The target is an archaeal Lrp/AsnC family transcriptional regulator.

Target sequence: MAFEDLTEFETRLFEWIRQSDFEEVPWKAARAAKAFKVSVEEVNEALAALTSKIPHNIYVHYEDGAIRISAER

Starting nanobody sequence: QVQLVESGGGLVQAGGSLRLSCAASGFTSSFNYMAWFRRAPGKEREFVAAILLSIDYTFYTDSVKGRFTISRDHAKNTVSLQMNSLRPEDTAVYYCATRDDDTDYQYWGQGTRVTVSA

The predicted pose of the binder on its target:
């Protein structure tokens, strides 16, 4: 199952996105990096993994020069 | 110092194809988006397509969806715009641009001219 393929960090990032209103503000990897005390590269790798492993549960759109992200179970 | 150089523009008949390239140098890891904009004669510059480099997500303005494809070549540090089924209204100077998460697009190429004849 695609959700079963997530690492612990990927699962935490997914839930953090799902519980947030990042649809309304531009996505900044640095915010997640600060929240989880990881590097921006680790956040970017995890986000790429989420979009690959659970593509139907991550919604990404481009608006005003940046992406907005939402997530749903 | 970030430098962007576009190439591949030219004159083409409607229905034809062109491939634009943007060669980038002086990049740091903080620049996360690469985009194509265009400016038609007498009009304001408008967004065409973007790629978010960290996750390889691509975005297009509605009028080019299905006809244009943005892609990147990691080995050559280039971003390309494949333009198919060209229409006279695609006639413009096409600009490559880049930004990070914190600022708007701030580095721009000089542009490459695309003319689509009826």
């Amino acid at each position: 199952m695609a959700f079963e393929d997530l690492t612990e960090f990927e699962t935490r990032l997914f839930e953090w996105i799902r519980q947030s209103d990042f649809e309304e503000v531009p996505w900044k990897a640095a915010r997640a990096a600060k929240a989880f005390k990881v590097s921006v590269e680790e956040v970017n790798e995890a986000l790429a993994a989420l979009t690959s492993k659970i593509p139907h549960n991550i919604y990404v759109h481009y608006e005003d020069g940046a992406i907005r992200i939402s997530a749903e179970r | 110092q970030v430098q962007l150089v576009e190439s591949g523009g030219g004159l083409v008949q409607a229905g034809g194809s062109l491939r634009l390239s943007c060669a980038a140098s002086g990049f740091t890891s903080s620049f996360n988006y690469m985009a194509w904009f265009r400016r038609a004669p007498g009009k304001e510059r408008e967004f065409v397509a973007a790629i978010l480099l960290s996750i390889d997500y691509t975005f297009y303005t509605d009028s080019v969806k299905g006809r244009f494809t943005i892609s990147r070549d990691h080995a050559k540090n280039t971003v390309s715009l494949q333009m198919n089924s060209l229409r006279p209204e695609d006639t413009a100077v096409y600009y490559c641009a880049t930004r990070d998460d914190d600022t708007d697009y701030q580095y721009w190429g000089q542009g490459t001219r695309v003319t689509v004849s009826a």

All structures and binding effects here come from computation, not measurement.

## Round 1: Positions 55 and 99

In the sequentially numbered binder, Ile55 touches target Leu47 and Ala48, and Arg99 hydrogen-bonds to the target's Gly65 backbone. With isoleucine 55 to valine and arginine 99 to asparagine, does the design keep, gain or lose binding?

Prediction: Likely to lose binding. No reliable pose emerges. Both side chains are shorter and may no longer reach their partners. The starting design remains the baseline.

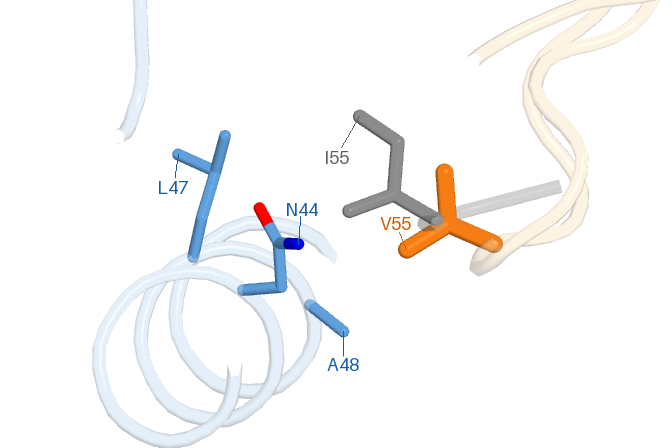
Isoleucine 55 (gray) to valine (orange), overlaid on the earlier pose, with target Asn44, Leu47 and Ala48 in blue. These views use one predicted model apiece and draw its polar contacts as dashes; a bond that most other predictions lack is treated as absent in the text.

## Round 2: Positions 52 and 54

Binder Leu52 rests against target Ile67, and binder Ser54 against target Asn44. What do leucine 52 to aspartate and serine 54 to leucine do to binding?

Prediction: They greatly impair it. The binder cannot be placed with confidence. Burying a charge beside hydrophobic Ile67 is one plausible cost.

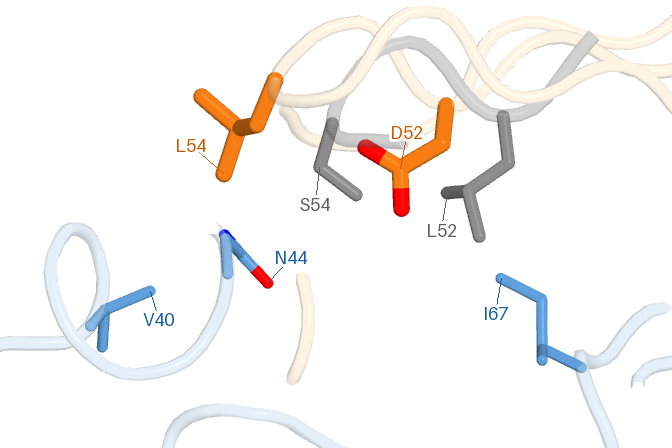
Leucine 52 to aspartate and serine 54 to leucine, with target Val40, Asn44 and Ile67.

## Round 3: Positions 57 and 105

Binder Tyr57 lies against target Thr51 and Val60, while binder Tyr105 hydrogen-bonds to target Tyr62. Do tyrosine 57 to asparagine and tyrosine 105 to lysine help or harm binding?

Prediction: They harm it. The pose is uncertain, but small, polar asparagine probably cannot cover the surface the ring did.

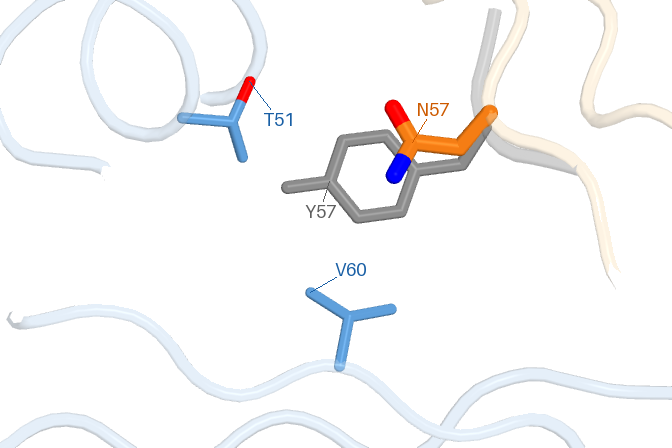
Tyrosine 57 to asparagine, overlaid on the earlier pose, with target Thr51 and Val60.

## Round 4: Positions 52 and 55

Binder Leu52 meets target Ile67, and binder Ile55 meets the target helix at Leu47 and Ala48. Do leucine 52 to tyrosine and isoleucine 55 to phenylalanine weaken or strengthen the association?

Prediction: They strengthen it, and both enter the baseline. The rings keep those contacts, Phe55 also reaches target Thr51, and binder Ser54 gains a hydrogen bond to target Asn44. The larger side chains probably fill this surface better.

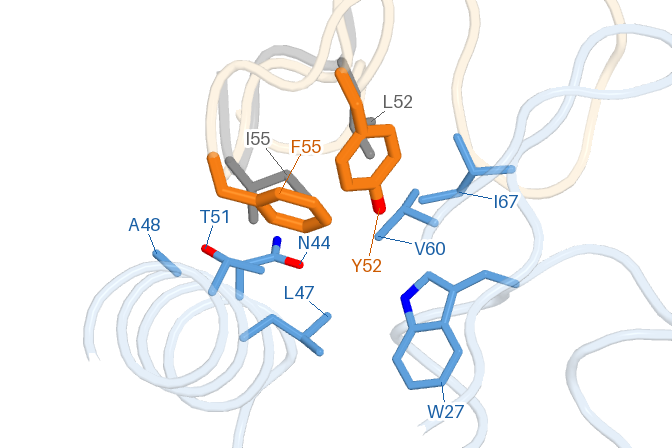
Leucine 52 to tyrosine and isoleucine 55 to phenylalanine, with target Leu47, Ala48, Thr51 and Ile67.

## Round 5: Positions 55, 99 and 102

The binder's Phe55 covers the helix, its Arg99 bonds to target Gly65, and its Asp102 pairs with target Lys28. Is binding kept, gained or lost with phenylalanine 55 to isoleucine, arginine 99 to glutamate and aspartate 102 to glutamate?

Prediction: Likely lost. Glu99 takes over the Lys28 salt bridge, Glu102 only grazes the target, and Ile55 misses target Thr51. Hydrogen bonds also rearrange elsewhere, so no single cause stands out.

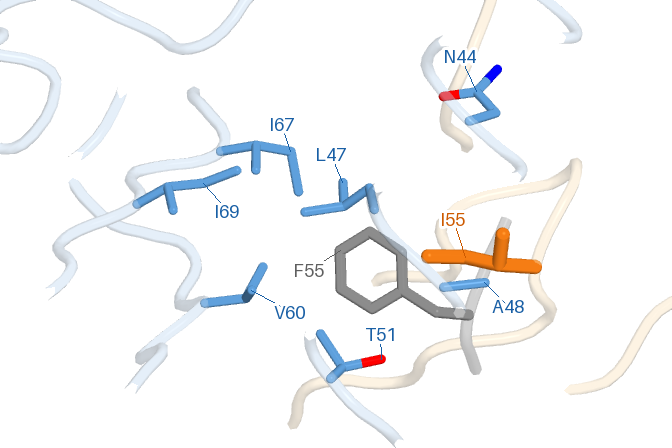
Phenylalanine 55 to isoleucine, with target Leu47, Ala48 and Thr51.

## Round 6: Positions 33, 55 and 59

Binder Tyr33 touches target Tyr62, Ala66 and Ile67. The binder's Phe55 sits on the helix, and its Phe59 spans target Val60 to Tyr62, plus Ile67. How do tyrosine 33 to glutamine, phenylalanine 55 to tyrosine and phenylalanine 59 to isoleucine affect binding?

Prediction: They impair it severely. No dependable pose is found, though lost aromatic packing may contribute.

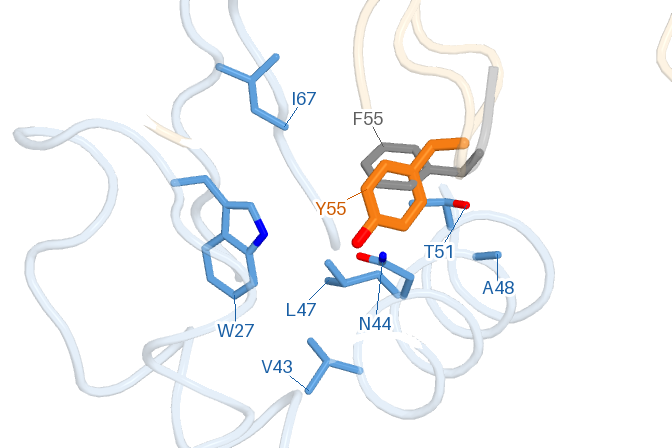
Phenylalanine 55 to tyrosine, overlaid on the earlier pose, with target Leu47, Ala48 and Thr51.

## Round 7: Position 32

Binder Asn32 only brushes target Asn44. Does asparagine 32 to aspartate help or harm binding?

Prediction: It helps, and joins the baseline. Asp32 hydrogen-bonds to the target's Ala29 backbone, probably because a carboxylate suits an exposed backbone amide near the start of a helix. Binder Tyr52 also gains a hydrogen bond to target Trp27.

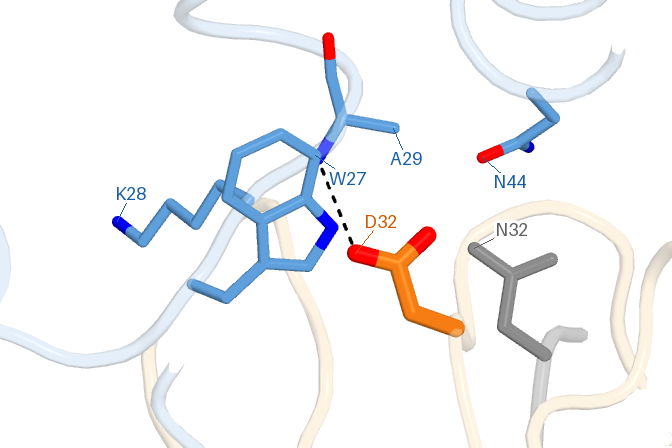
Asparagine 32 to aspartate, with target Trp27, Lys28, Ala29 and Asn44.

## Round 8: Positions 33, 99 and 105

The binder's Tyr33 now leans on target Ile67, its Arg99 bonds to target Gly65, and its Tyr105 has no lasting partner. Do tyrosine 33 to alanine, arginine 99 to leucine and tyrosine 105 to lysine weaken or strengthen the association?

Prediction: They strengthen it greatly, and all carry forward. Leu99 settles against target Tyr62 and Ile67, Ala33 skims Ile67, and Lys105 stays unengaged. Binder Asp100 gains a salt bridge to target Lys28. Alanine may make room for leucine on this hydrophobic patch, but the substitutions are not tested separately.

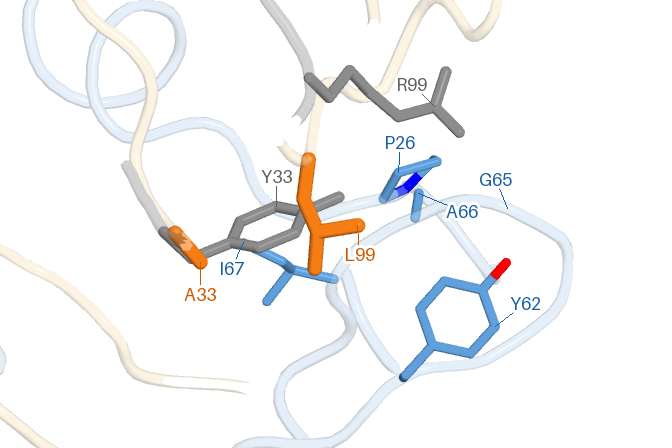
Arginine 99 to leucine and tyrosine 33 to alanine, with target Tyr62, Gly65 and Ile67.

## Round 9: Position 55

Binder Phe55 covers target Leu47, Ala48 and Thr51. Does the phenylalanine 55 to serine variant keep, gain or lose binding?

Prediction: Likely to lose a great deal. No convincing pose remains. Made alone, this substitution suggests that hydrophobic coverage of the helix is central to the interface.

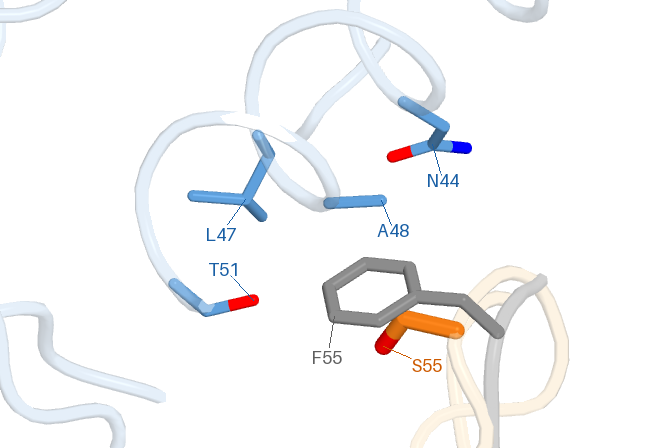
Phenylalanine 55 to serine, overlaid on the earlier pose, with target Leu47, Ala48 and Thr51.

## Round 10: Positions 32 and 55

Binder Asp32 holds the target's Ala29 backbone, while binder Phe55 lies on the helix. What do aspartate 32 to lysine and phenylalanine 55 to isoleucine do to binding?

Prediction: They impair it sharply. Lys32 turns to the target's Trp27 backbone and Ile67, Ile55 again misses target Thr51, and binder Asp100 loses its salt bridge. A positive charge may be unwelcome near target Lys28.

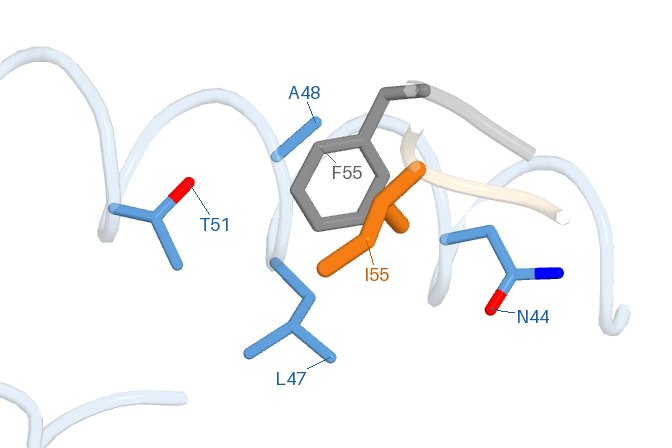
Phenylalanine 55 to isoleucine, with target Asn44, Leu47, Ala48 and Thr51.

## Round 11: Positions 52, 57 and 100

The binder's Tyr52 hydrogen-bonds to target Trp27 and Asn44, its Tyr57 touches target Thr51 and Val60, and its Asp100 pairs with target Lys28. Do tyrosine 52 to phenylalanine, tyrosine 57 to tryptophan and aspartate 100 to serine help or harm binding?

Prediction: They harm it badly. The pose is unresolved, but removing the hydroxyl and charge behind those polar contacts is a likely cost.

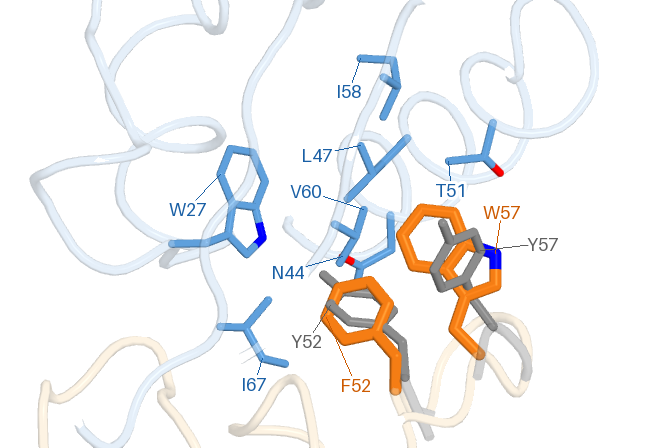
Tyrosine 52 to phenylalanine and tyrosine 57 to tryptophan, with target Trp27, Asn44, Thr51 and Val60.

## Round 12: Position 100

Binder Asp100 forms a salt bridge with target Lys28. Does aspartate 100 to tryptophan weaken or strengthen the association?

Prediction: It weakens it. Trp100 lies against target Lys28 and Ala66, and binder Asp104 picks up Lys28, but binder Asp101 loses its salt bridges to target Lys28 and Arg31. This basic patch seems to prefer charge to bulk.

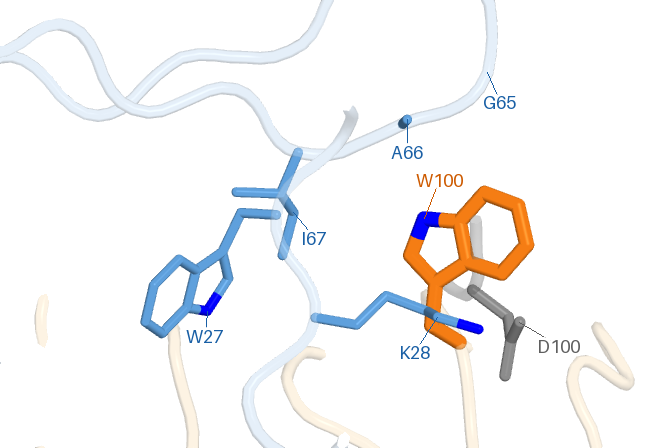
Aspartate 100 to tryptophan, with target Lys28 and Ala66.

## Round 13: Positions 54, 55 and 59

The binder's Ser54 touches target Asn44, its Phe55 covers the helix, and its Phe59 follows the target strand from Val60 to Tyr62. Is binding kept, gained or lost with serine 54 to aspartate, phenylalanine 55 to tyrosine and phenylalanine 59 to tryptophan?

Prediction: Likely lost, by a wide margin. Each side chain grows, but without a trustworthy pose, crowding is only a guess.

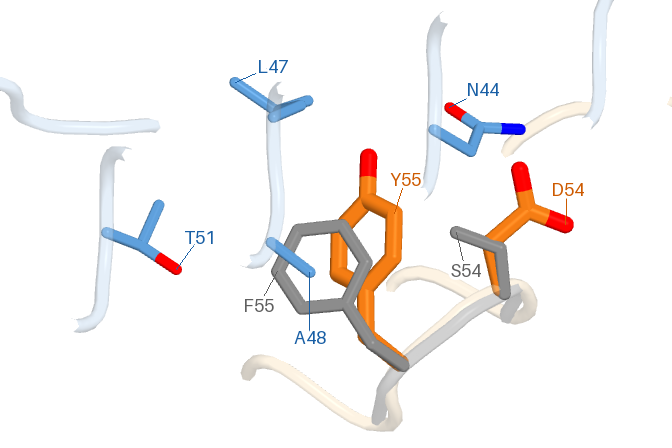
Serine 54 to aspartate and phenylalanine 55 to tyrosine, overlaid on the earlier pose, with target Asn44, Leu47 and Thr51.

## Round 14: Position 33

Binder Ala33 scarcely reaches target Ile67. What does alanine 33 to proline do to binding?

Prediction: It impairs it greatly, leaving no clear pose. So light a contact cannot explain this. Proline restricts the backbone and lacks an amide hydrogen, so it may distort the binder beside Asp32.

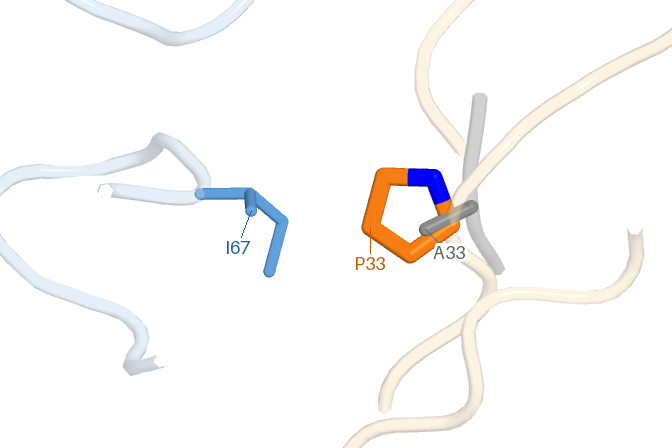
Alanine 33 to proline, with target Ile67.

## Round 15: Positions 32, 52 and 106

The binder's Asp32 hydrogen-bonds to target Ala29, its Tyr52 to target Trp27 and Asn44, and its Gln106 to target Gly65. Do aspartate 32 to phenylalanine, tyrosine 52 to tryptophan and glutamine 106 to leucine help or harm binding?

Prediction: They harm it severely. The placement is uncertain, and these greasier side chains probably cannot reproduce the hydrogen bonds.

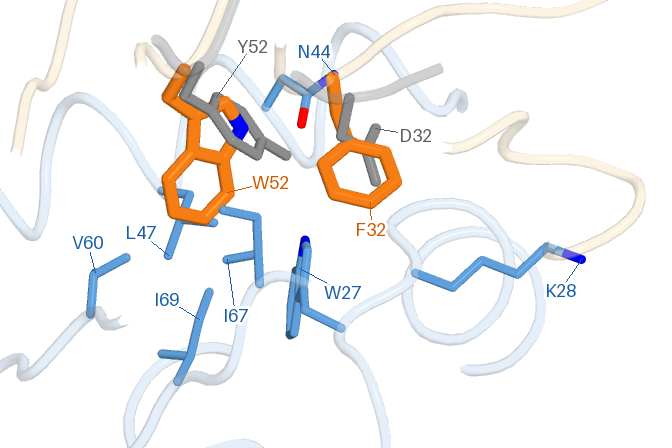
Aspartate 32 to phenylalanine and tyrosine 52 to tryptophan, with target Trp27, Lys28 and Asn44.

## Round 16: Positions 59, 99 and 101

The binder's Phe59 lines the target strand, its Leu99 touches target Tyr62 and Ile67, and its Asp101 pairs with target Lys28 and Arg31. Do phenylalanine 59 to alanine, leucine 99 to isoleucine and aspartate 101 to glutamine weaken or strengthen the association?

Prediction: They weaken it greatly. Ala59 and Ile99 make only glancing contact, and Gln101 trades the salt bridges for a backbone hydrogen bond with Lys28. Lost packing and lost charge probably both matter.

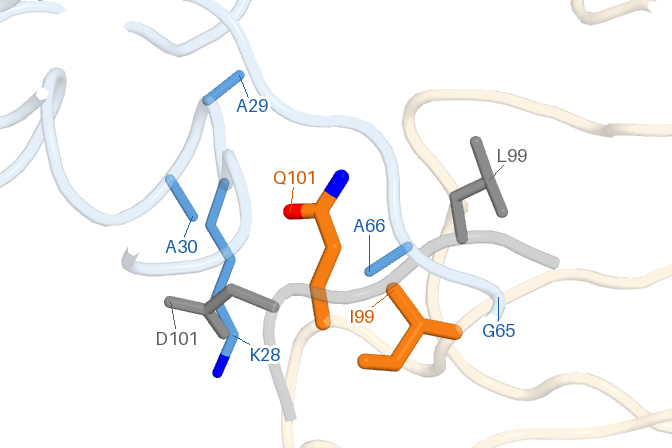
Leucine 99 to isoleucine and aspartate 101 to glutamine, with the old binder overlaid on the new pose beside target Lys28, Gly65 and Ala66.

## Round 17: Positions 32, 33 and 57

The binder's Asp32 bonds to target Ala29, its Ala33 skims target Ile67, and its Tyr57 meets target Thr51 and Val60. Is binding kept, gained or lost with aspartate 32 to glutamine, alanine 33 to glutamine and tyrosine 57 to tryptophan?

Prediction: Likely lost, and heavily. Gln32 bonds to target Asn44, Gln33 presses on Ile67, and Trp57 adds target Leu47 and Ile69. However, the pose shifts, separating binder Phe55 from target Thr51 and binder Leu99 from target Tyr62. The new contacts apparently cannot compensate.

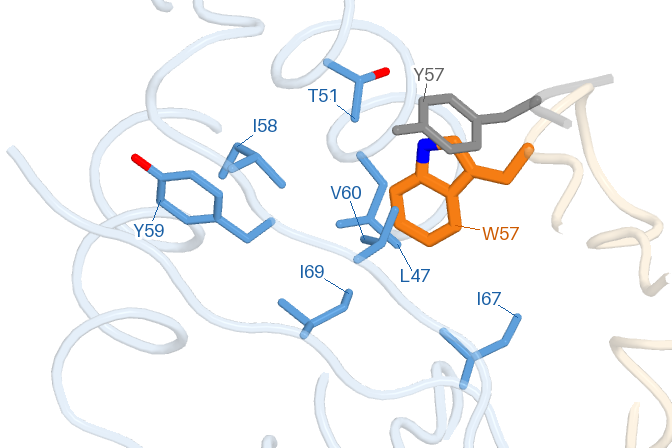
Tyrosine 57 to tryptophan, with target Leu47, Thr51, Val60 and Ile69.

## What this target wants

The best design comes from round 8 and is predicted to bind far better than the start, with a confidently modelled interface. It carries Asp32, Ala33, Tyr52, Phe55, Leu99 and Lys105.

Final sequence: QVQLVESGGGLVQAGGSLRLSCAASGFTSSFDAMAWFRRAPGKEREFVAAIYLSFDYTFYTDSVKGRFTISRDHAKNTVSLQMNSLRPEDTAVYYCATLDDDTDKQYWGQGTRVTVSA

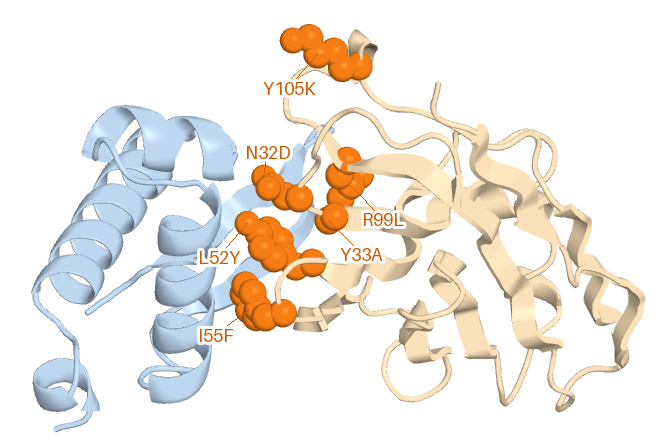
The final complex, with the target pale blue, the binder pale orange and the substituted side chains as orange spheres.

The predictions favor a closely fitted hydrophobic center. On the binder, that means Phe55 on the target helix, Tyr57 between helix and strand, Phe59 along the strand, and Leu99 against target Tyr62 and Ile67, with framework Phe37 and Phe47 also meeting Tyr62. Tyrosine suits binder position 52, where it combines packing with hydrogen bonds to target Trp27 and Asn44.

Beside that center, they favor acidic binder residues: Asp32 for the target's Ala29 backbone, and Asp100 and Asp101 for its basic Lys28 and Arg31 patch. Small alanine fits binder position 33, at least alongside Leu99.

The clearest things to avoid in the binder are serine at 55, proline at 33 and tryptophan at 100, each predicted to weaken binding alone. Tyrosine or smaller aliphatic residues at 55, and tryptophan at 52, 57 or 59, also look unfavorable, though they appear only alongside other substitutions.